Q: The target is a 3'-5' exoribonuclease from Enterobacterales.

Target sequence: MKHLMIDLETMDNKPTSAIASIGAVFFDPETGEMGEQFYQRVSLGSCVGHGLTMGSETVSWWMRQDAEARSELLNDDCLDLPLALANLESFITEHSDPSKVQVWGNGAAFDNVILRNASDKCGFADPLWYYWNDRDVRTVVELSKTLGLNVRNIIKFDGVKHHALYDAIHQAKVVSYVWMYLVKIASVK

Starting minibinder: GDEEFIKEAIDLLEKKIKRLLRRGKTYKQILRVFYRHAVELYQILKKHGVSAKSFRKFLKRLEKAFERIYKKHSGIGRRRRRRRRR

Modelled complex:
């Protein structure tokens, strides 16, 4: 598959944000098929040690979430940031071509930029994917509204809210729906 | 035991770092090779029941050894970050 959806759960709202977890799913927007899945909790202590940030507003927001959502912040099965990023790299290279994979974020200026900053802070020489292949969920959702679609009502969320993998799967379904809708209306001409 | 395994891992790490330095590899290139091997090892150990918590402790020791070994063989010692007299 050539499309990868990434979702991060983070401790700030900046390019420097500390990463609590990484969720990812390969998908085909032309068919709606979901492929290989990735989930990794990340040590917040490791993130801070590499110069990533925690914002007070984001911390307060997490404190208001229920216990199931807050489990994203737990240390169970977490890896230090450099190894977590290397684990994501291994996942990408095992299932796709890093030079061609299209990587979706919600938005790309958030998830994709945060991951690139984290890689730079860990001293990695090569990118996990090339930036010109960034794709943006927020742009697709906004376009869908112009088309008269309410994708939140059409694609129901299934799973644990604010869990990086379940959020990534949901976003991939949303993008796939809008993509297939666009192809369908274009073919009626 | 675990200490014997770590000692062997550090010895192999030293040989690898020296080889890569002789081939002209940079710090960042050697660091990336280190973490690629660490991921491979983690995936093997995970299949045999090793927890992420246990592996994190083991890897922290290898990370410290990596920095010590790199400094020992690179001839650089410390890199200046801001201001430095030459």
């Amino acid at each position: 598959m050539k499309h990868l959806m990434i979702d991060l759960e983070t401790m700030d709202n900046k390019p420097t944000s500390a990463i609590a977890s990484i969720g990812a799913v390969f998908f085909d927007p032309e068919t709606g098929e979901m492929g290989e899945q990735f989930y990794q909790r990340v040590s917040l202590g490791s993130c801070v040690g590499h110069g990533l940030t925690m914002g007070s507003e984001t911390v307060s927001w997490w404190m208001r979430q229920d216990a199931e959502a807050r489990s994203e912040l737990l240390n169970d099965d977490c890896l230090d940031l450099p190894l977590a990023l290397a684990n994501l790299e291994s996942f990408i290279t095992e299932h796709s071509d890093p030079s061609k994979v299209q990587v979706w974020g919600n938005g790309a200026a958030f998830d994709n930029v945060i991951l690139r900053n984290a890689s730079d802070k860990c001293g990695f020489a090569d990118p996990l994917w090339y930036y010109w292949n960034d794709r943006d969920v927020r742009t697709v959702v906004e376009l869908s509204k112009t088309l008269g679609l309410n994708v939140r009502n059409i694609i129901k969320f299934d799973g644990v809210k604010h869990h990086a993998l379940y959020d990534a799967i949901h976003q991939a379904k949303v993008v796939s729906y809008v993509w297939m809708y666009l192809v369908k209306i274009a073919s009626v001409k | 035991g675990d200490e014997e395994f770590i000692k062997e891992a550090i010895d192999l790490l030293e040989k690898k770092i020296k080889r890569l330095l002789r081939r002209g590899k940079t710090y960042k290139q050697i660091l990336r090779v280190f973490y690629r091997h660490a991921v491979e090892l983690y995936q093997i150990l995970k299949k045999h029941g090793v927890s992420a918590k246990s592996f994190r402790k083991f890897l922290k020791r290898l990370e410290k050894a990596f920095e010590r070994i790199y400094k020992k063989h690179s001839g650089i010692g410390r890199r200046r970050r801001r201001r430095r007299r030459r």

A: Every structure and outcome here is a computed prediction, with no laboratory measurement behind it.

Q: The first round swaps F55L and R56K in the binder's third helix. F55 touches target L83, while R56 lies against target C78 and L79 and forms a salt bridge with D80. What happens?

A: The variant ranks far worse than the reference, meaning the best design so far, and cannot be placed reliably. Leucine is smaller and lysine keeps the charge without arginine's broad, flat tip, so either could spoil the fit.

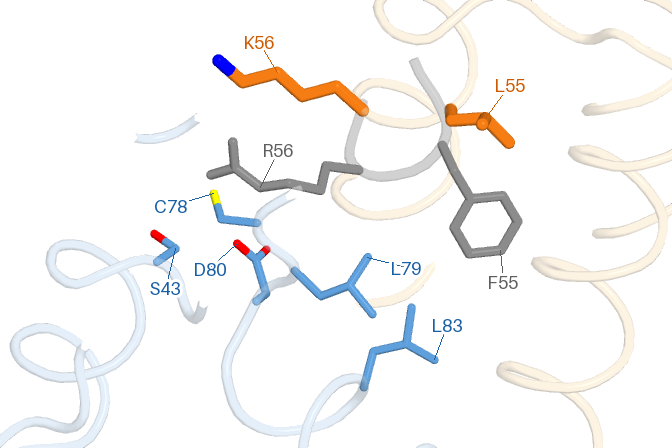
F55L and R56K overlaid on the reference pose near target C78, L79, D80 and L83, with old side chains gray, new ones orange and target residues blue. Dashes in these pictures mark polar contacts in a single prediction; the text follows the consensus of the predictions, so the two can differ.

Q: What about Y35F with R56N? Y35, in the binder's second helix, rests against target P82 and F124, and R56 pairs with D80.

A: This falls far behind in the prediction, with no dependable pose. Short, neutral asparagine cannot form the salt bridge, though losing tyrosine's hydroxyl may also matter.

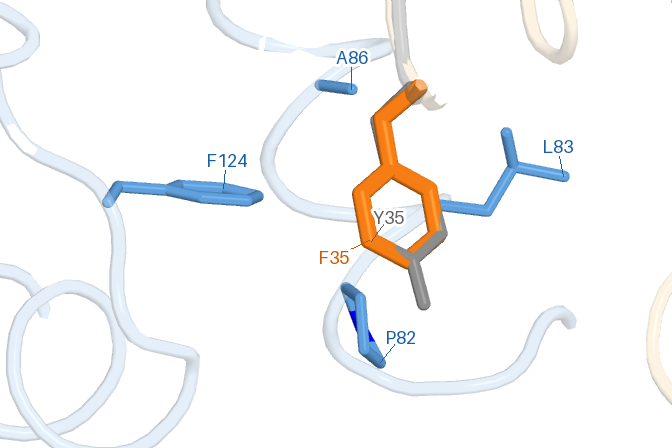
Y35F overlaid on the reference pose near target P82 and F124.

Q: And I6F, in the first helix, where I6 has no lasting target contact?

A: It ranks worse. F6 also stays off the target, and binder R32 gains packing against target E89. These contacts don't explain the decline.

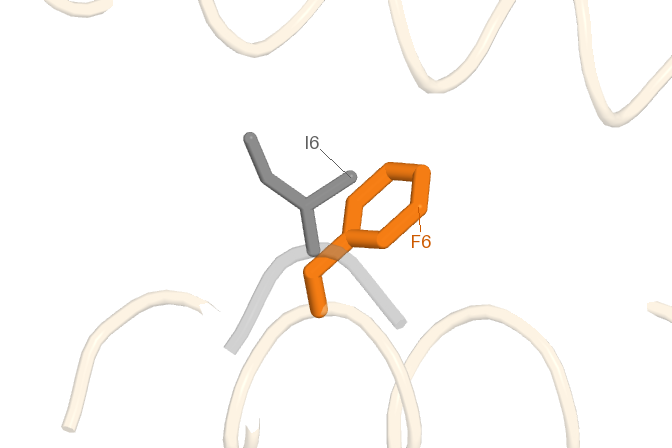
I6F, with no target residue close enough to show.

Q: Binder R36, in the second helix, forms a salt bridge with target E89. How does R36N fare?

A: It is a far poorer predicted binder. N36 only grazes E89, suggesting that arginine's reach and charge are important here.

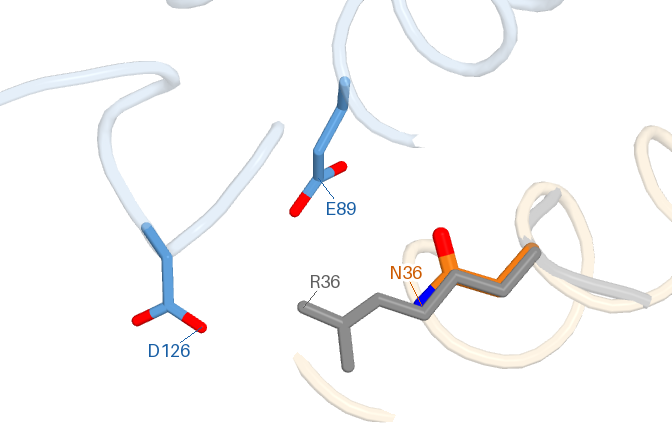
R36N near target E89 and D126.

Q: What does R56Y do alone, replacing the arginine that meets target C78, L79 and D80?

A: The design ranks far worse, and its placement is uncertain. This isolates position 56: an aromatic ring apparently cannot stand in for arginine beside acidic D80.

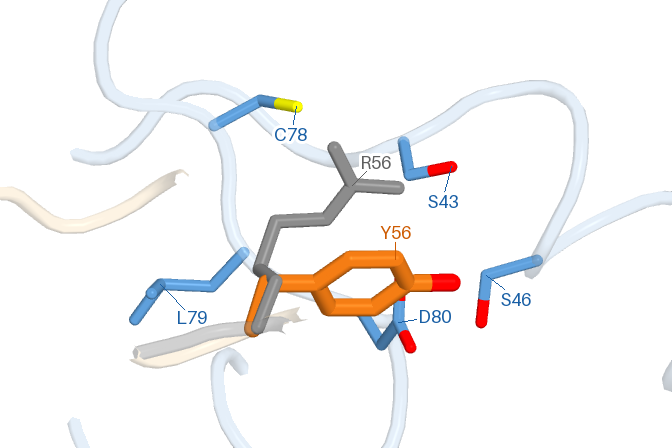
R56Y overlaid on the reference pose near target C78, L79 and D80.

Q: Next come R36W and K60L. R36 pairs with target E89, and third-helix K60 with target D80.

A: The pair comes out far behind, without a trustworthy pose. Both swaps put hydrophobic groups where salt bridges were, a likely cost that can't be divided between them.

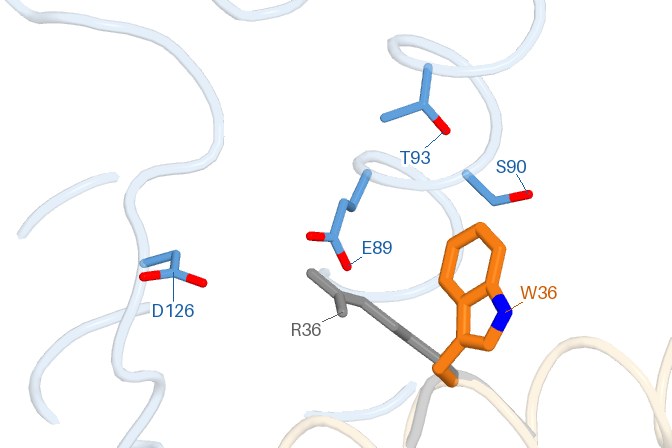
R36W overlaid on the reference pose near target E89 and D126.

Q: A52, in the binder's third helix, touches target D77. What comes of A52N?

A: It ranks better and becomes the reference. N52 hydrogen-bonds to the D77 backbone and nestles against D77 and L79, though binder V39 loses contact with target L83. The small amide probably helps anchor this target loop.

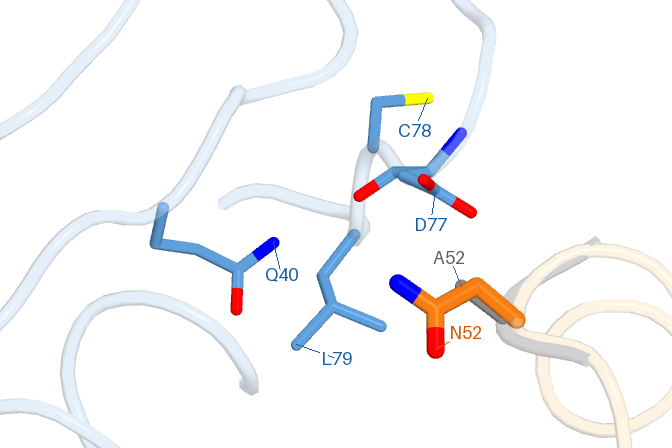
A52N near target D77, C78 and L79.

Q: How about R36K with Q43E, both in the second helix? R36 pairs with target E89, and Q43 hydrogen-bonds to target N87.

A: The prediction puts this far behind and finds no reliable pose. Lysine may fall short of E89, or glutamate may be unwelcome on this acidic surface.

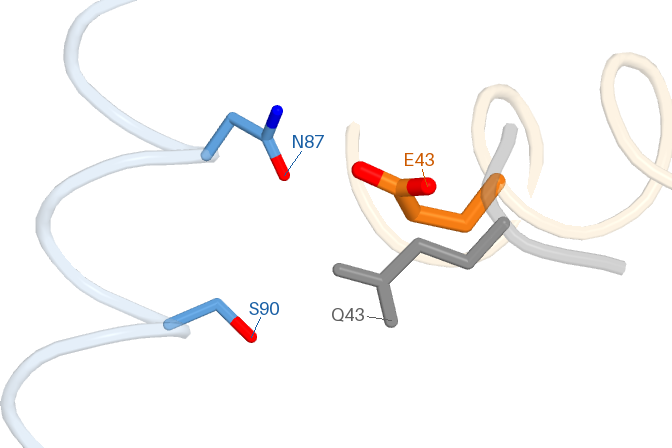
Q43E overlaid on the reference pose near target N87 and S90.

Q: Y42, in the same helix, covers target L79 and L83. What about Y42L?

A: It is a much poorer predicted binder, with no settled position on the target. Leucine is hydrophobic too, but probably cannot cover this patch as the broad ring does.

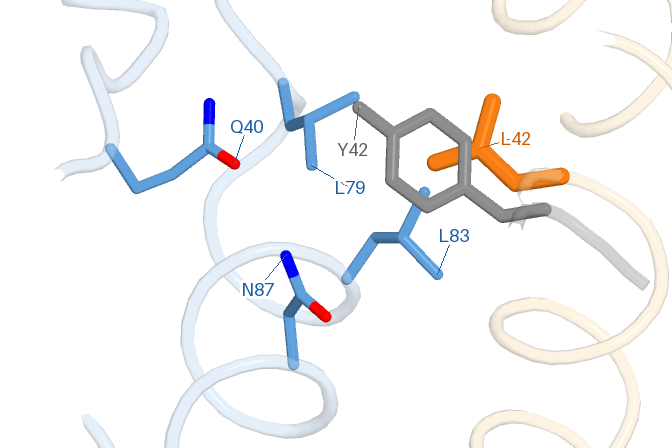
Y42L near target L79, L83 and N87.

Q: And V39A with Q43H? V39, also in the second helix, touches target A86 and N87, and Q43 hydrogen-bonds to N87.

A: Together they come out ahead, and both enter the reference. A39 keeps the A86 contact, while H43 only brushes N87. Less bulk at 39 might let the helices settle together, but the contacts don't explain the gain, and neither swap can claim it alone.

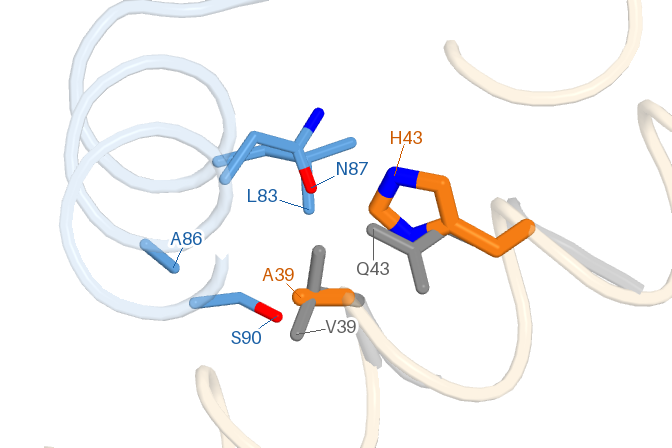
V39A and Q43H near target A86 and N87.

Q: Binder N52 bonds to the target's D77 backbone and touches L79. How does N52Q compare?

A: It ranks worse. Q52 keeps the backbone bond, adds hydrogen bonds to target Q40 and the D77 side chain, and lies against C78 and L79. The extra bonds don't explain a decline; perhaps the longer side chain fits less comfortably.

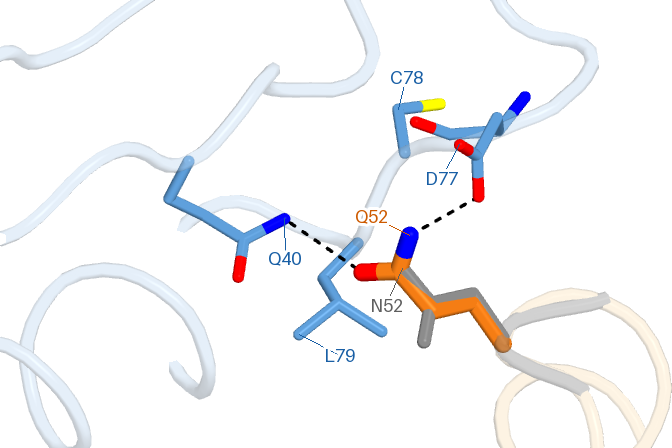
N52Q near target Q40, D77, C78 and L79.

Q: What if that asparagine, beside target D77 and L79, is swapped as N52F?

A: The design lands far behind, and its pose is unreliable. Phenylalanine's ring cannot make the hydrogen bond and may crowd the loop.

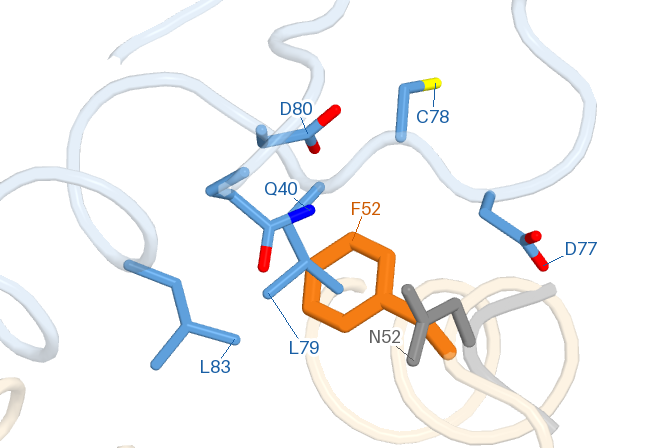
N52F overlaid on the reference pose near target D77, C78 and L79.

Q: Binder R32, in the second helix, has a salt bridge with target E89 and touches F124. What follows from R32Q?

A: A better predicted binder, which becomes the reference. Q32 hydrogen-bonds to E89 and the backbone of target A125 and D126, and sits against F124 and D126. Binder R36 gains packing with E89 and a salt bridge with D126. The amide seems to suit the loop backbone while leaving the acids to R36.

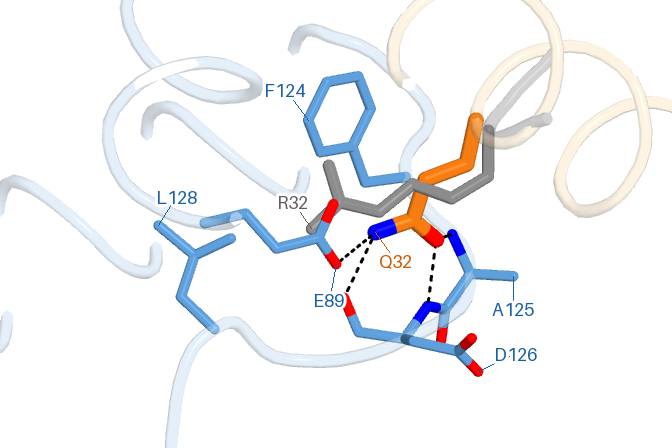
R32Q near target E89, F124, A125 and D126.

Q: What about L59Y with K60A, in the third helix? L59 touches target L83, and K60 pairs with target D80.

A: The variant ranks worse. Y59 still meets L83, but A60 makes no lasting contact. Binder Y35 gains L83 and N52 bonds to the C78 backbone, while binder L31 loses target G123 and A39 loses A86 and N87. The missing salt bridge or a shift caused by the larger ring could be responsible.

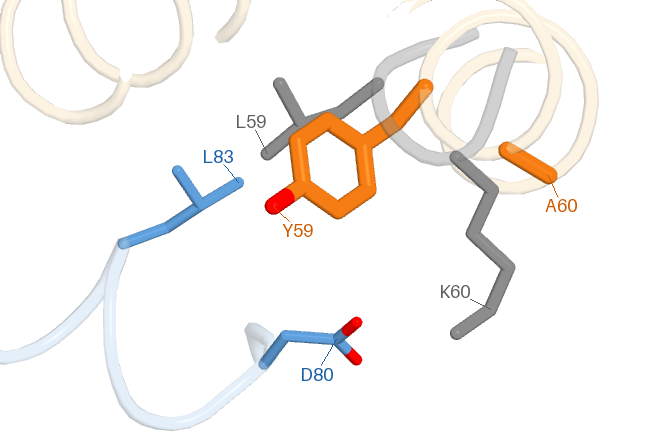
L59Y and K60A near target D80 and L83.

Q: K7, in the binder's first helix, has no regular target contact. How does K7R do?

A: It ranks about level, so the reference stays. R7 keeps the charge and likewise stays off the target, which probably explains the tie.

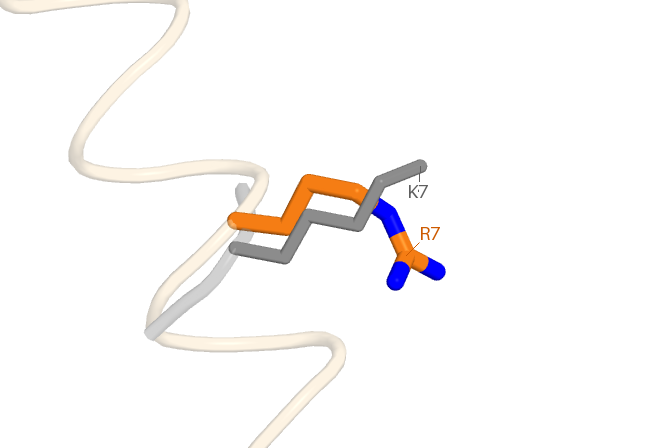
K7R, with no target residue close enough to show.

Q: K28, in the binder's second helix, pairs with target D120 and touches G123 and A125. And K28A?

A: The prediction is essentially unchanged, and the reference keeps K28. A28 retains only the A125 contact, so this salt bridge seems to contribute little.

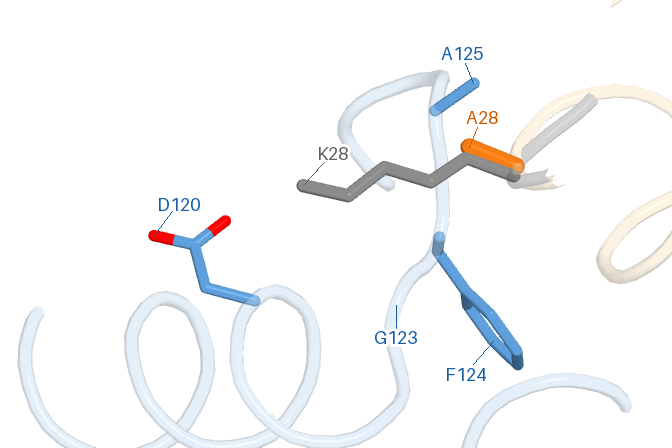
K28A near target D120, G123 and A125.

Q: Which design is best overall?

A: The one carrying R32Q, V39A, Q43H and A52N. It ranks far better than the start, and its interface is predicted with confidence.

Final sequence: GDEEFIKEAIDLLEKKIKRLLRRGKTYKQILQVFYRHAAELYHILKKHGVSNKSFRKFLKRLEKAFERIYKKHSGIGRRRRRRRRR

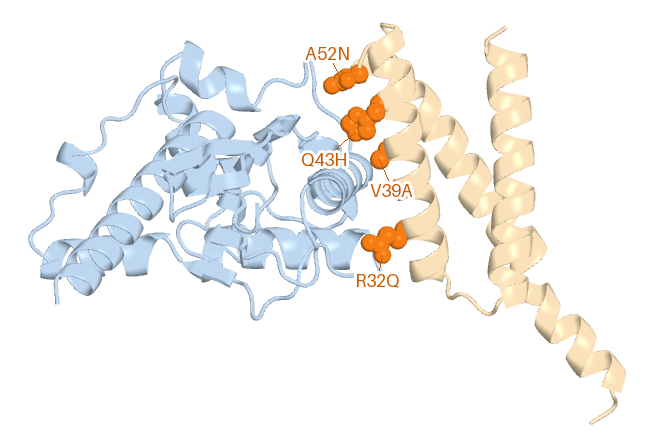
The final complex, with the target pale blue, the binder pale orange and the changed side chains as orange spheres.

Q: What does this target want from a binder?

A: The predictions favor two helices presenting a hydrophobic center flanked by positive charges. At the center, binder Y42 covers target L79 and L83, F55 and L59 meet L83, and Y35 rests on P82 and F124. The large aromatic at 42 has direct support; the others changed only in paired swaps.

Arginine is favored at binder 36, facing target E89 and D126, and at 56, facing D80, with K60 alongside. Amides do well against the target's loop backbones: glutamine at binder 32 and the shorter asparagine at 52. Alanine at 39 and histidine at 43 are favored as a pair.

The predictions argue against replacing either of those arginines, trading Y42 for leucine, putting a longer or bulkier residue at 52, or placing phenylalanine at 6, even though it lies off the interface. Extra polar contacts alone are a poor guide, since Q52 adds hydrogen bonds yet ranks worse, and the K28 salt bridge appears dispensable.